# Mutating a minibinder against an Aeropyrum DUF447 family protein

The target is a DUF447 family protein from Aeropyrum.

Target sequence: MELAGHSLSEGVWLEFVAAPCGERYTMPLGVMGSGGAWRFRLYPGVGLLSIAESRGWRLDLRLLTPLDPLAYMESYLHRLEERLSYRGGCPEPDPALGSWYACPAVKEGVEEGAVWFRCRSLSPLASAPQHPYYRAYGCFVELLIAATKAKAGFREYLGLELGVLGRSLYACVEKSAPGRRDLVEAAKLALQDLLQAVGEA

Starting binder sequence: NLKIIEIAVDILFDVQQGKIDIDKIRSALREIVELAKEGGEKDIKLALKAFEELKRYFSREGYDELVDLVSEHEEIVESL

Structure prediction before any mutation:
Amino acid sequence: MELAGHSLSEGVWLEFVAAPCGERYTMPLGVMGSGGAWRFRLYPGVGLLSIAESRGWRLDLRLLTPLDPLAYMESYLHRLEERLSYRGGCPEPDPALGSWYACPAVKEGVEEGAVWFRCRSLSPLASAPQHPYYRAYGCFVELLIAATKAKAGFREYLGLELGVLGRSLYACVEKSAPGRRDLVEAAKLALQDLLQAVGEA
Amino acid sequence: NLKIIEIAVDILFDVQQGKIDIDKIRSALREIVELAKEGGEKDIKLALKAFEELKRYFSREGYDELVDLVSEHEEIVESL
């Protein structure tokens, strides 16, 4: 992330919501700086990959850094798209949702079962006011990542121990943002999804 | 059946926090047994999975009394 003029890209995964031009679609997406460029990968079965293929392996992406962590879950559930305005086929970069960047991406190749892309540039389109870090944001995002990986079959922990991790992240959200009942309820739903995946393994 | 995993996770969560209340754990294990009795083969398999994972953790961490407690309830479910 270049908000502070810092090269945050080297070896750091940054979590965005990605929204391509030309299709009403969003998904959570990690982007990493490596070798002086911004890169990301898409696995088979992901809708954004199908969109890229249909467009000659190019994507005109808008990347959102949400102010509200609920946006990641809304994107994962394909509800966020209904909150976006589109102009000229692209999502309008609404600063009320967060900070927006343009990433015109091209395919670089395939590695370890994923198709890799490079952003030709990462240009700011809109900036939201910077907010202080708050723990509920991080705990919620980590809980959502754990739940989605568990549902996809990516398990790195023992079954119940992954459940305990999720339980702890939920407790963090509840303790750190007690006044955000919507966020706490969303975290509970993510935890339930995680626990269901643990039970099914 | 999700309740079975929730109870098992809560047992493990409490123990990892240093909160070892034998009566509470026993009651939680009994609830898993009752859910398995009321459910079908799927719930029986889920309970046995949860008990095995609990025993593995407790054995690894040296909680031999808790291993024994889980085993007592596992035997009941195995007899279903």

All structures and binding effects here are computed predictions, not experimental measurements.

## Step 1: Phe13Tyr + Lys49Arg

With Phe13Tyr + Lys49Arg, the binder is predicted to bind better. On its first helix, Tyr13 keeps the aromatic ring against target Val164, Arg167 and Ser168. On its third, Arg49 retains lysine's hydrogen bond to the target's Val198 backbone but drops the one to Ala201. Binder Glu6 also gains contact with target Leu195. Either mutation could be responsible, and both enter the parent sequence.

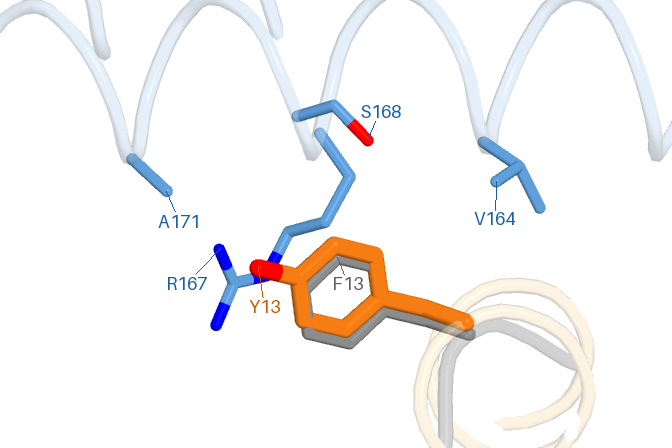
Phe13Tyr beside target Val164, Arg167, Ser168 and Ala171, with the old side chain gray, the new one orange and target residues blue. Throughout, dashed lines are the polar contacts of just the one model drawn; the discussion ignores those that don't recur across predictions.

## Step 2: Glu53Met + Tyr57Arg

Glu53Met + Tyr57Arg makes predicted binding deteriorate sharply, leaving no reliable pose. Binder Glu53 lay against target Leu160 and hydrogen-bonded to its backbone, a bond methionine is poorly suited to replace. Tyr57 only grazed target Glu161. The parent stays.

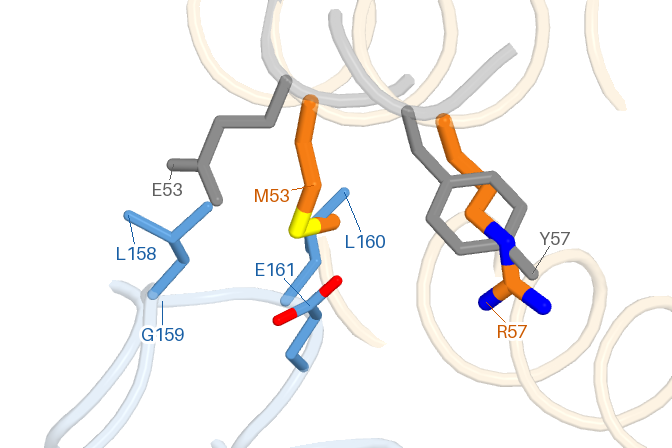
Glu53Met + Tyr57Arg laid onto the parent's pose, near target Leu158, Gly159, Leu160 and Glu161.

## Step 3: Asp10Gln + Arg49Leu

The predicted effect of Asp10Gln + Arg49Leu is much weaker binding. The salt bridge from binder Asp10 to target Arg167 becomes a hydrogen bond from neutral glutamine. Leucine's side chain cannot bond to the target's Val198 backbone, and it finds no lasting contact. Both losses may matter, and neither mutation is kept.

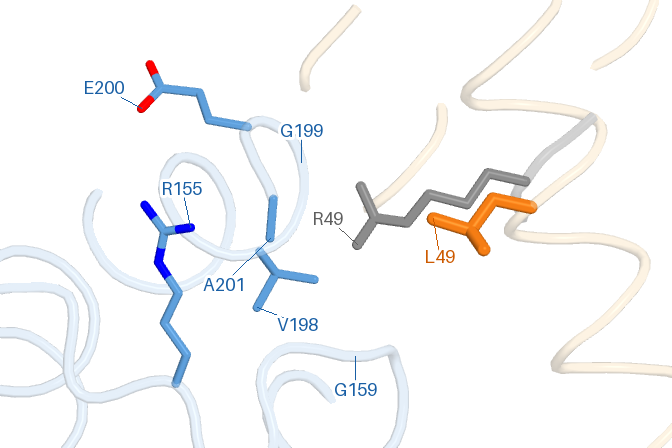
Arg49Leu near target Val198, Gly199, Glu200 and Ala201.

## Step 4: Glu6Asp + Asp10Asn + Tyr13Asp

With Glu6Asp + Asp10Asn + Tyr13Asp, the binder is expected to bind far worse. The shorter Asp6 hardly reaches target Leu195, Asn10 offers target Arg167 a hydrogen bond in place of a salt bridge, and Asp13 rests only on target Val164. Extra packing by binder Leu2 and Val9 apparently cannot compensate, so the parent stands.

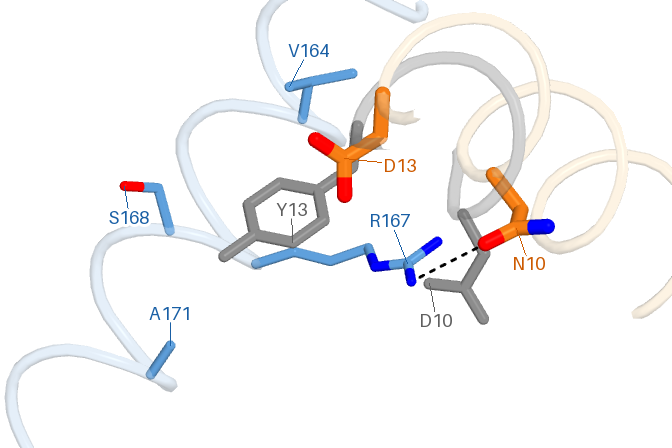
Tyr13Asp and Asp10Asn with target Val164, Arg167, Ser168 and Ala171.

## Step 5: Asp10Tyr + Arg49Glu

After Asp10Tyr + Arg49Glu, modelled binding falls steeply, and the binder's placement is uncertain. Tyrosine removes the charge that paired with target Arg167, while glutamate cannot donate arginine's hydrogen bond to the target's Val198 backbone. The pair is discarded.

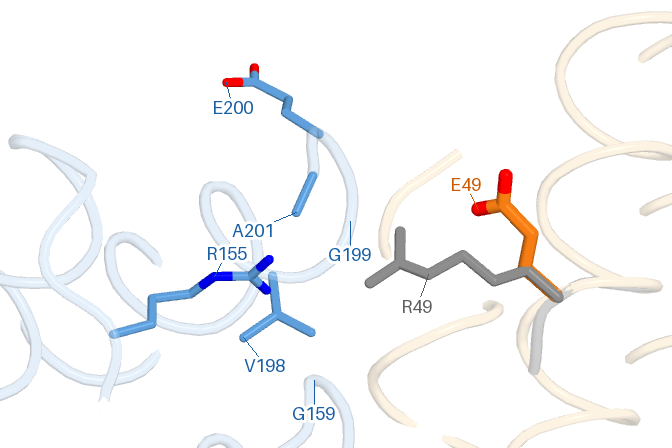
Arg49Glu superimposed on the parent's pose, near target Val198, Gly199, Glu200 and Ala201.

## Step 6: Tyr13Glu + Glu53Phe

Tyr13Glu + Glu53Phe is expected to weaken binding greatly, and no dependable pose emerges. The binder loses the ring covering target Val164, Arg167 and Ser168, along with the carboxylate that bonded to target Leu160's backbone. Each site plausibly prefers the chemistry it had, and the parent is unchanged.

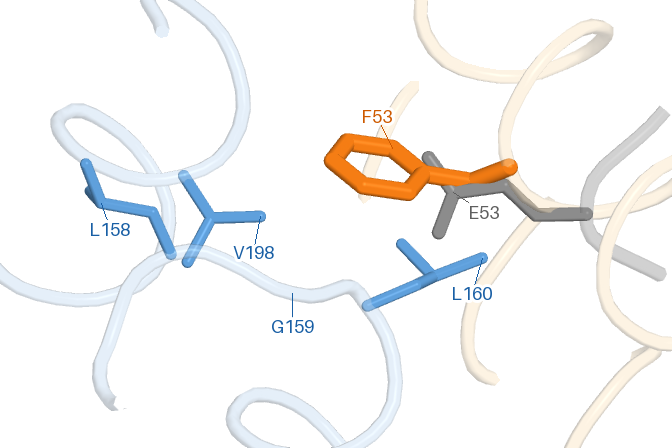
Glu53Phe near target Leu158, Gly159, Leu160 and Val198.

## Step 7: Arg49Glu + Arg60Gln

Given Arg49Glu + Arg60Gln, the binder is predicted to bind worse. Neither new residue holds on to the target, so the hydrogen bond to its Val198 backbone and the salt bridge to its Glu161 both go. The decline is milder than in step 5, which also included Glu49, hinting that changing Asp10 to tyrosine costs more than changing Arg60 to glutamine. Both arginines stay.

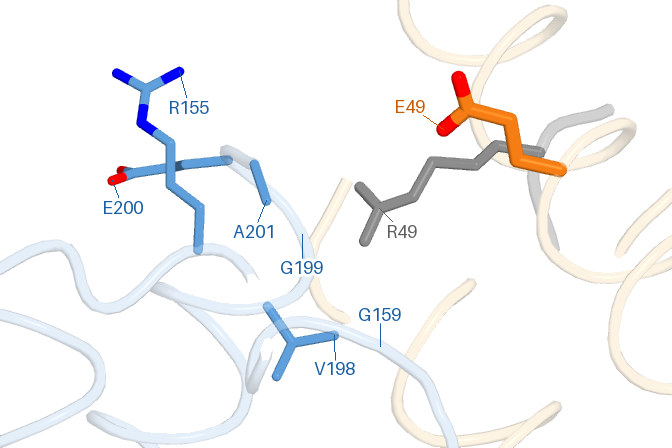
Arg49Glu alongside target Val198, Gly199, Glu200 and Ala201.

## Step 8: Val9Ser + Ile44Lys + Arg49Lys

Under Val9Ser + Ile44Lys + Arg49Lys, computed binding drops heavily, with no trustworthy pose. Binder Val9 sat against target Leu160, Gly163 and Val164, a nonpolar patch that probably suits serine poorly. Ile44 had no stable target contact, though lysine there could disturb the binder's fold. Lys49 worked in the starting design, making it a less likely cause. None is retained.

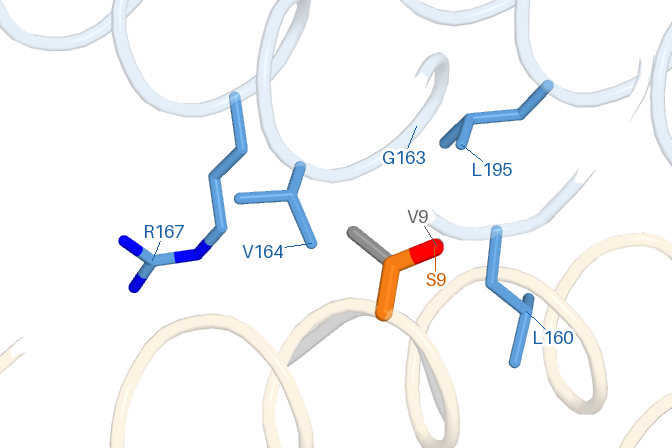
Val9Ser among target Leu160, Gly163, Val164, Arg167 and Leu195.

## Step 9: Arg30Gln + Glu52Arg + Phe58Leu

The expected effect of Arg30Gln + Glu52Arg + Phe58Leu is stronger binding. These positions, on the binder's second and third helices, make no persistent target contact before or after. Elsewhere, binder Arg49 gains a hydrogen bond to target Leu158's backbone, and binder Tyr57 settles against target Glu161. A subtle shift of the third helix is possible, but the contacts do not reveal which mutation helps. All three join the parent sequence.

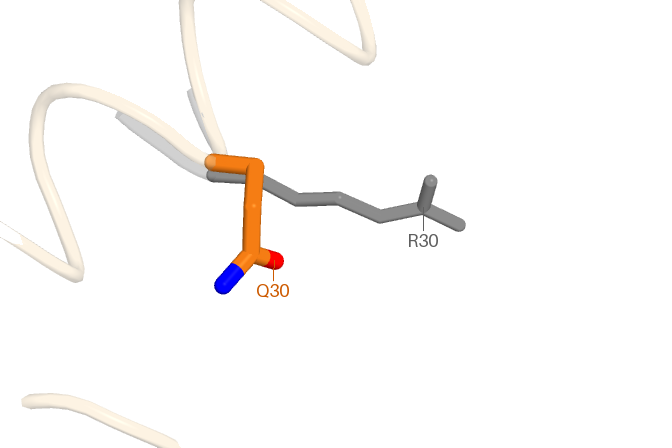
Arg30Gln, with no target residue near enough to draw.

## Step 10: Leu12Ala + Tyr13Leu

With Leu12Ala + Tyr13Leu, the binder is modelled as binding much worse. Ala12 only brushes target Leu160 and Val164, which leucine covered, and Leu13 keeps target Arg167 but loses Ser168. Binder Ile5 and Ala8 also lose contact with target Leu160, and Ile5 with Leu195. Despite new contacts from binder Val9 and Glu53, the first helix seems less well seated. The parent remains.

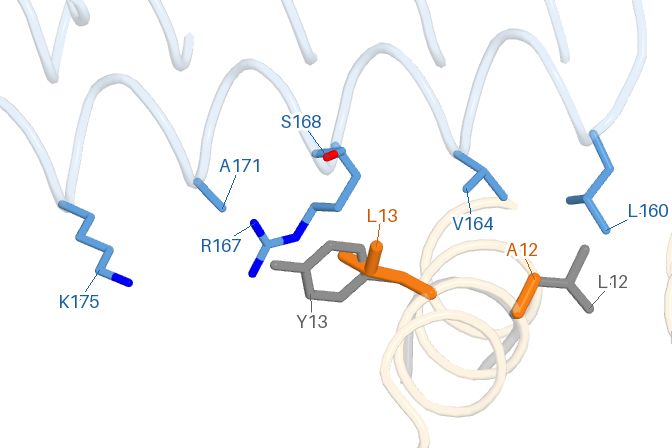
Tyr13Leu and Leu12Ala facing target Leu160, Val164, Arg167 and Ser168.

## Step 11: Leu46Gly + Ala50Lys

Following Leu46Gly + Ala50Lys, predicted binding worsens severely, and no clear pose is found. Glycine removes the binder side chain that rested on target Gly199 and may loosen the third helix. Ala50 lay just within reach of target Leu160, where a long, charged lysine may not fit. Neither is adopted.

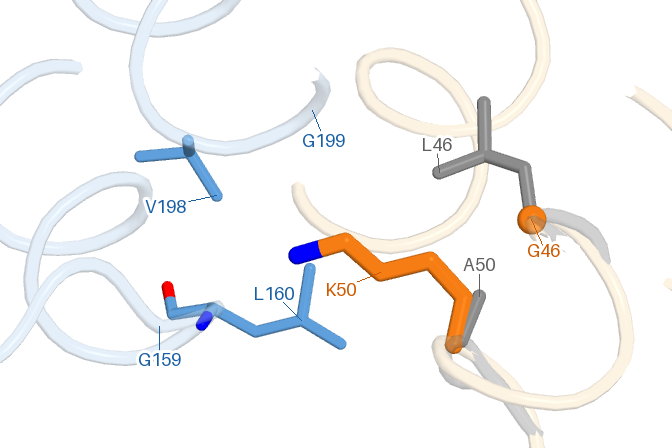
Ala50Lys and Leu46Gly laid onto the parent's pose, near target Gly159, Leu160, Val198 and Gly199.

## Step 12: Val9Ala + Glu53Phe

Val9Ala + Glu53Phe is predicted to make binding far weaker, and the pose is unresolved. Alanine would fill less of the space between target Gly163, Val164, Arg167 and Leu195, while phenylalanine again removes the bond to target Leu160's backbone. Their separate costs are unknown, and the parent carries on.

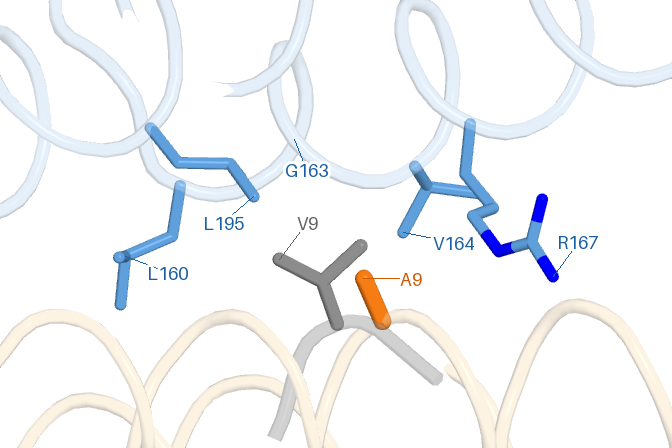
Val9Ala surrounded by target Leu160, Gly163, Val164, Arg167 and Leu195.

## Step 13: Leu2Lys + Glu6Met

With Leu2Lys + Glu6Met, the binder is expected to bind substantially worse. Position 2, at the tip of the first helix, trades target Leu195 for Gln196, while Met6 touches Leu195 as glutamate did. Binder Tyr57 also loses target Glu161. Giving up leucine-on-leucine packing is a plausible cause, though not an isolated one. Both mutations are dropped.

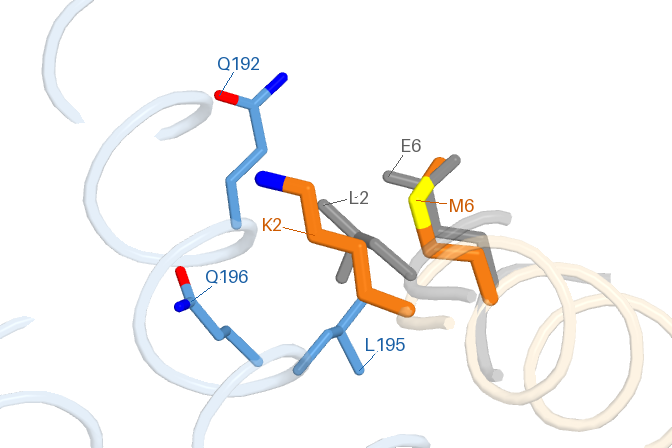
Leu2Lys and Glu6Met beside target Gln192, Leu195 and Gln196.

## Step 14: Tyr13Asn + Gln16Tyr

On making Tyr13Asn + Gln16Tyr, computed binding declines sharply. The small Asn13 just skims target Val164 and Arg167. Tyr16 does not stand in for the missing ring, losing even glutamine's faint contact with target Val164 and Ser168. Binder Leu12 gains contact with target Glu161, but binder Glu6 and Tyr57 lose their packing. The parent is retained.

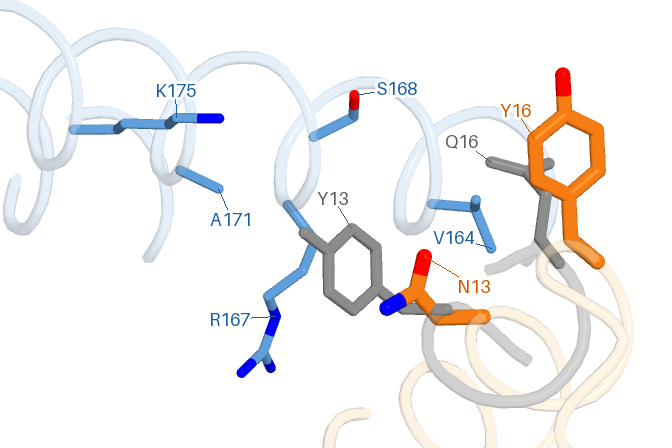
Tyr13Asn and Gln16Tyr near target Val164, Arg167, Ser168 and Ala171.

## Step 15: Leu54Met + Asp64Pro

The predicted effect of Leu54Met + Asp64Pro is stronger binding. Met54 touches target Leu160 more lightly than leucine did, and position 64, in the binder's fourth helix, has no regular target contact either way. Binder Gln16 gains a hydrogen bond to target Ser168, but the contacts do not explain how either mutation brings this about. Both are carried forward.

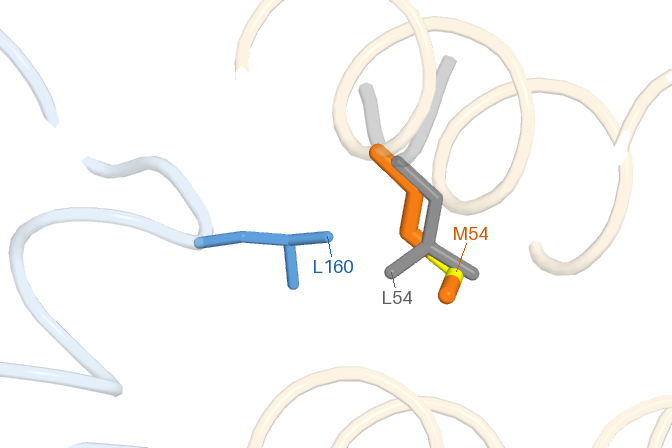
Leu54Met next to target Leu160.

## The resulting design

The best design carries Phe13Tyr + Arg30Gln + Lys49Arg + Glu52Arg + Leu54Met + Phe58Leu + Asp64Pro. It is predicted to bind far better than the starting binder, with a confidently modelled interface.

Final binder sequence: NLKIIEIAVDILYDVQQGKIDIDKIRSALQEIVELAKEGGEKDIKLALRAFREMKRYLSREGYPELVDLVSEHEEIVESL

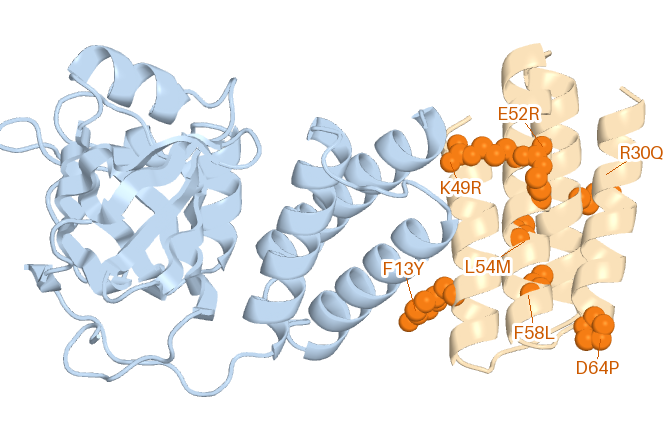
The final complex, with the target pale blue, the binder pale orange and side chains that differ from the start as orange spheres.

## What this target wants

Because mutations came in groups, preferences at single positions are inferences. The predictions favor nonpolar side chains along the binder's first helix: Leu2, Ile5, Ala8, Val9 and Leu12 together cover target Leu160, Val164 and Leu195. They also favor an aromatic ring at binder position 13, over target Arg167 and Ser168, and an acid at position 10 to pair with that arginine. Binder Gln16 adds a hydrogen bond to Ser168.

On the binder's third helix, they favor Leu46 against target Gly199, a small residue at 50, and a long, positive donor at 49 for the target backbone around Val198. Binder Glu53 bonds to target Tyr157 and the backbone of Leu160, while binder Tyr57 and Arg60 meet target Glu161 through packing and a salt bridge.

The predictions argue against shrinking the binder's nonpolar contact residues or making them polar, removing the ring at 13, neutralizing Asp10 or Arg60, placing leucine or glutamate at 49, and making 53 hydrophobic. Positions outside the interface are worth exploring, since changes there alone gave a predicted gain.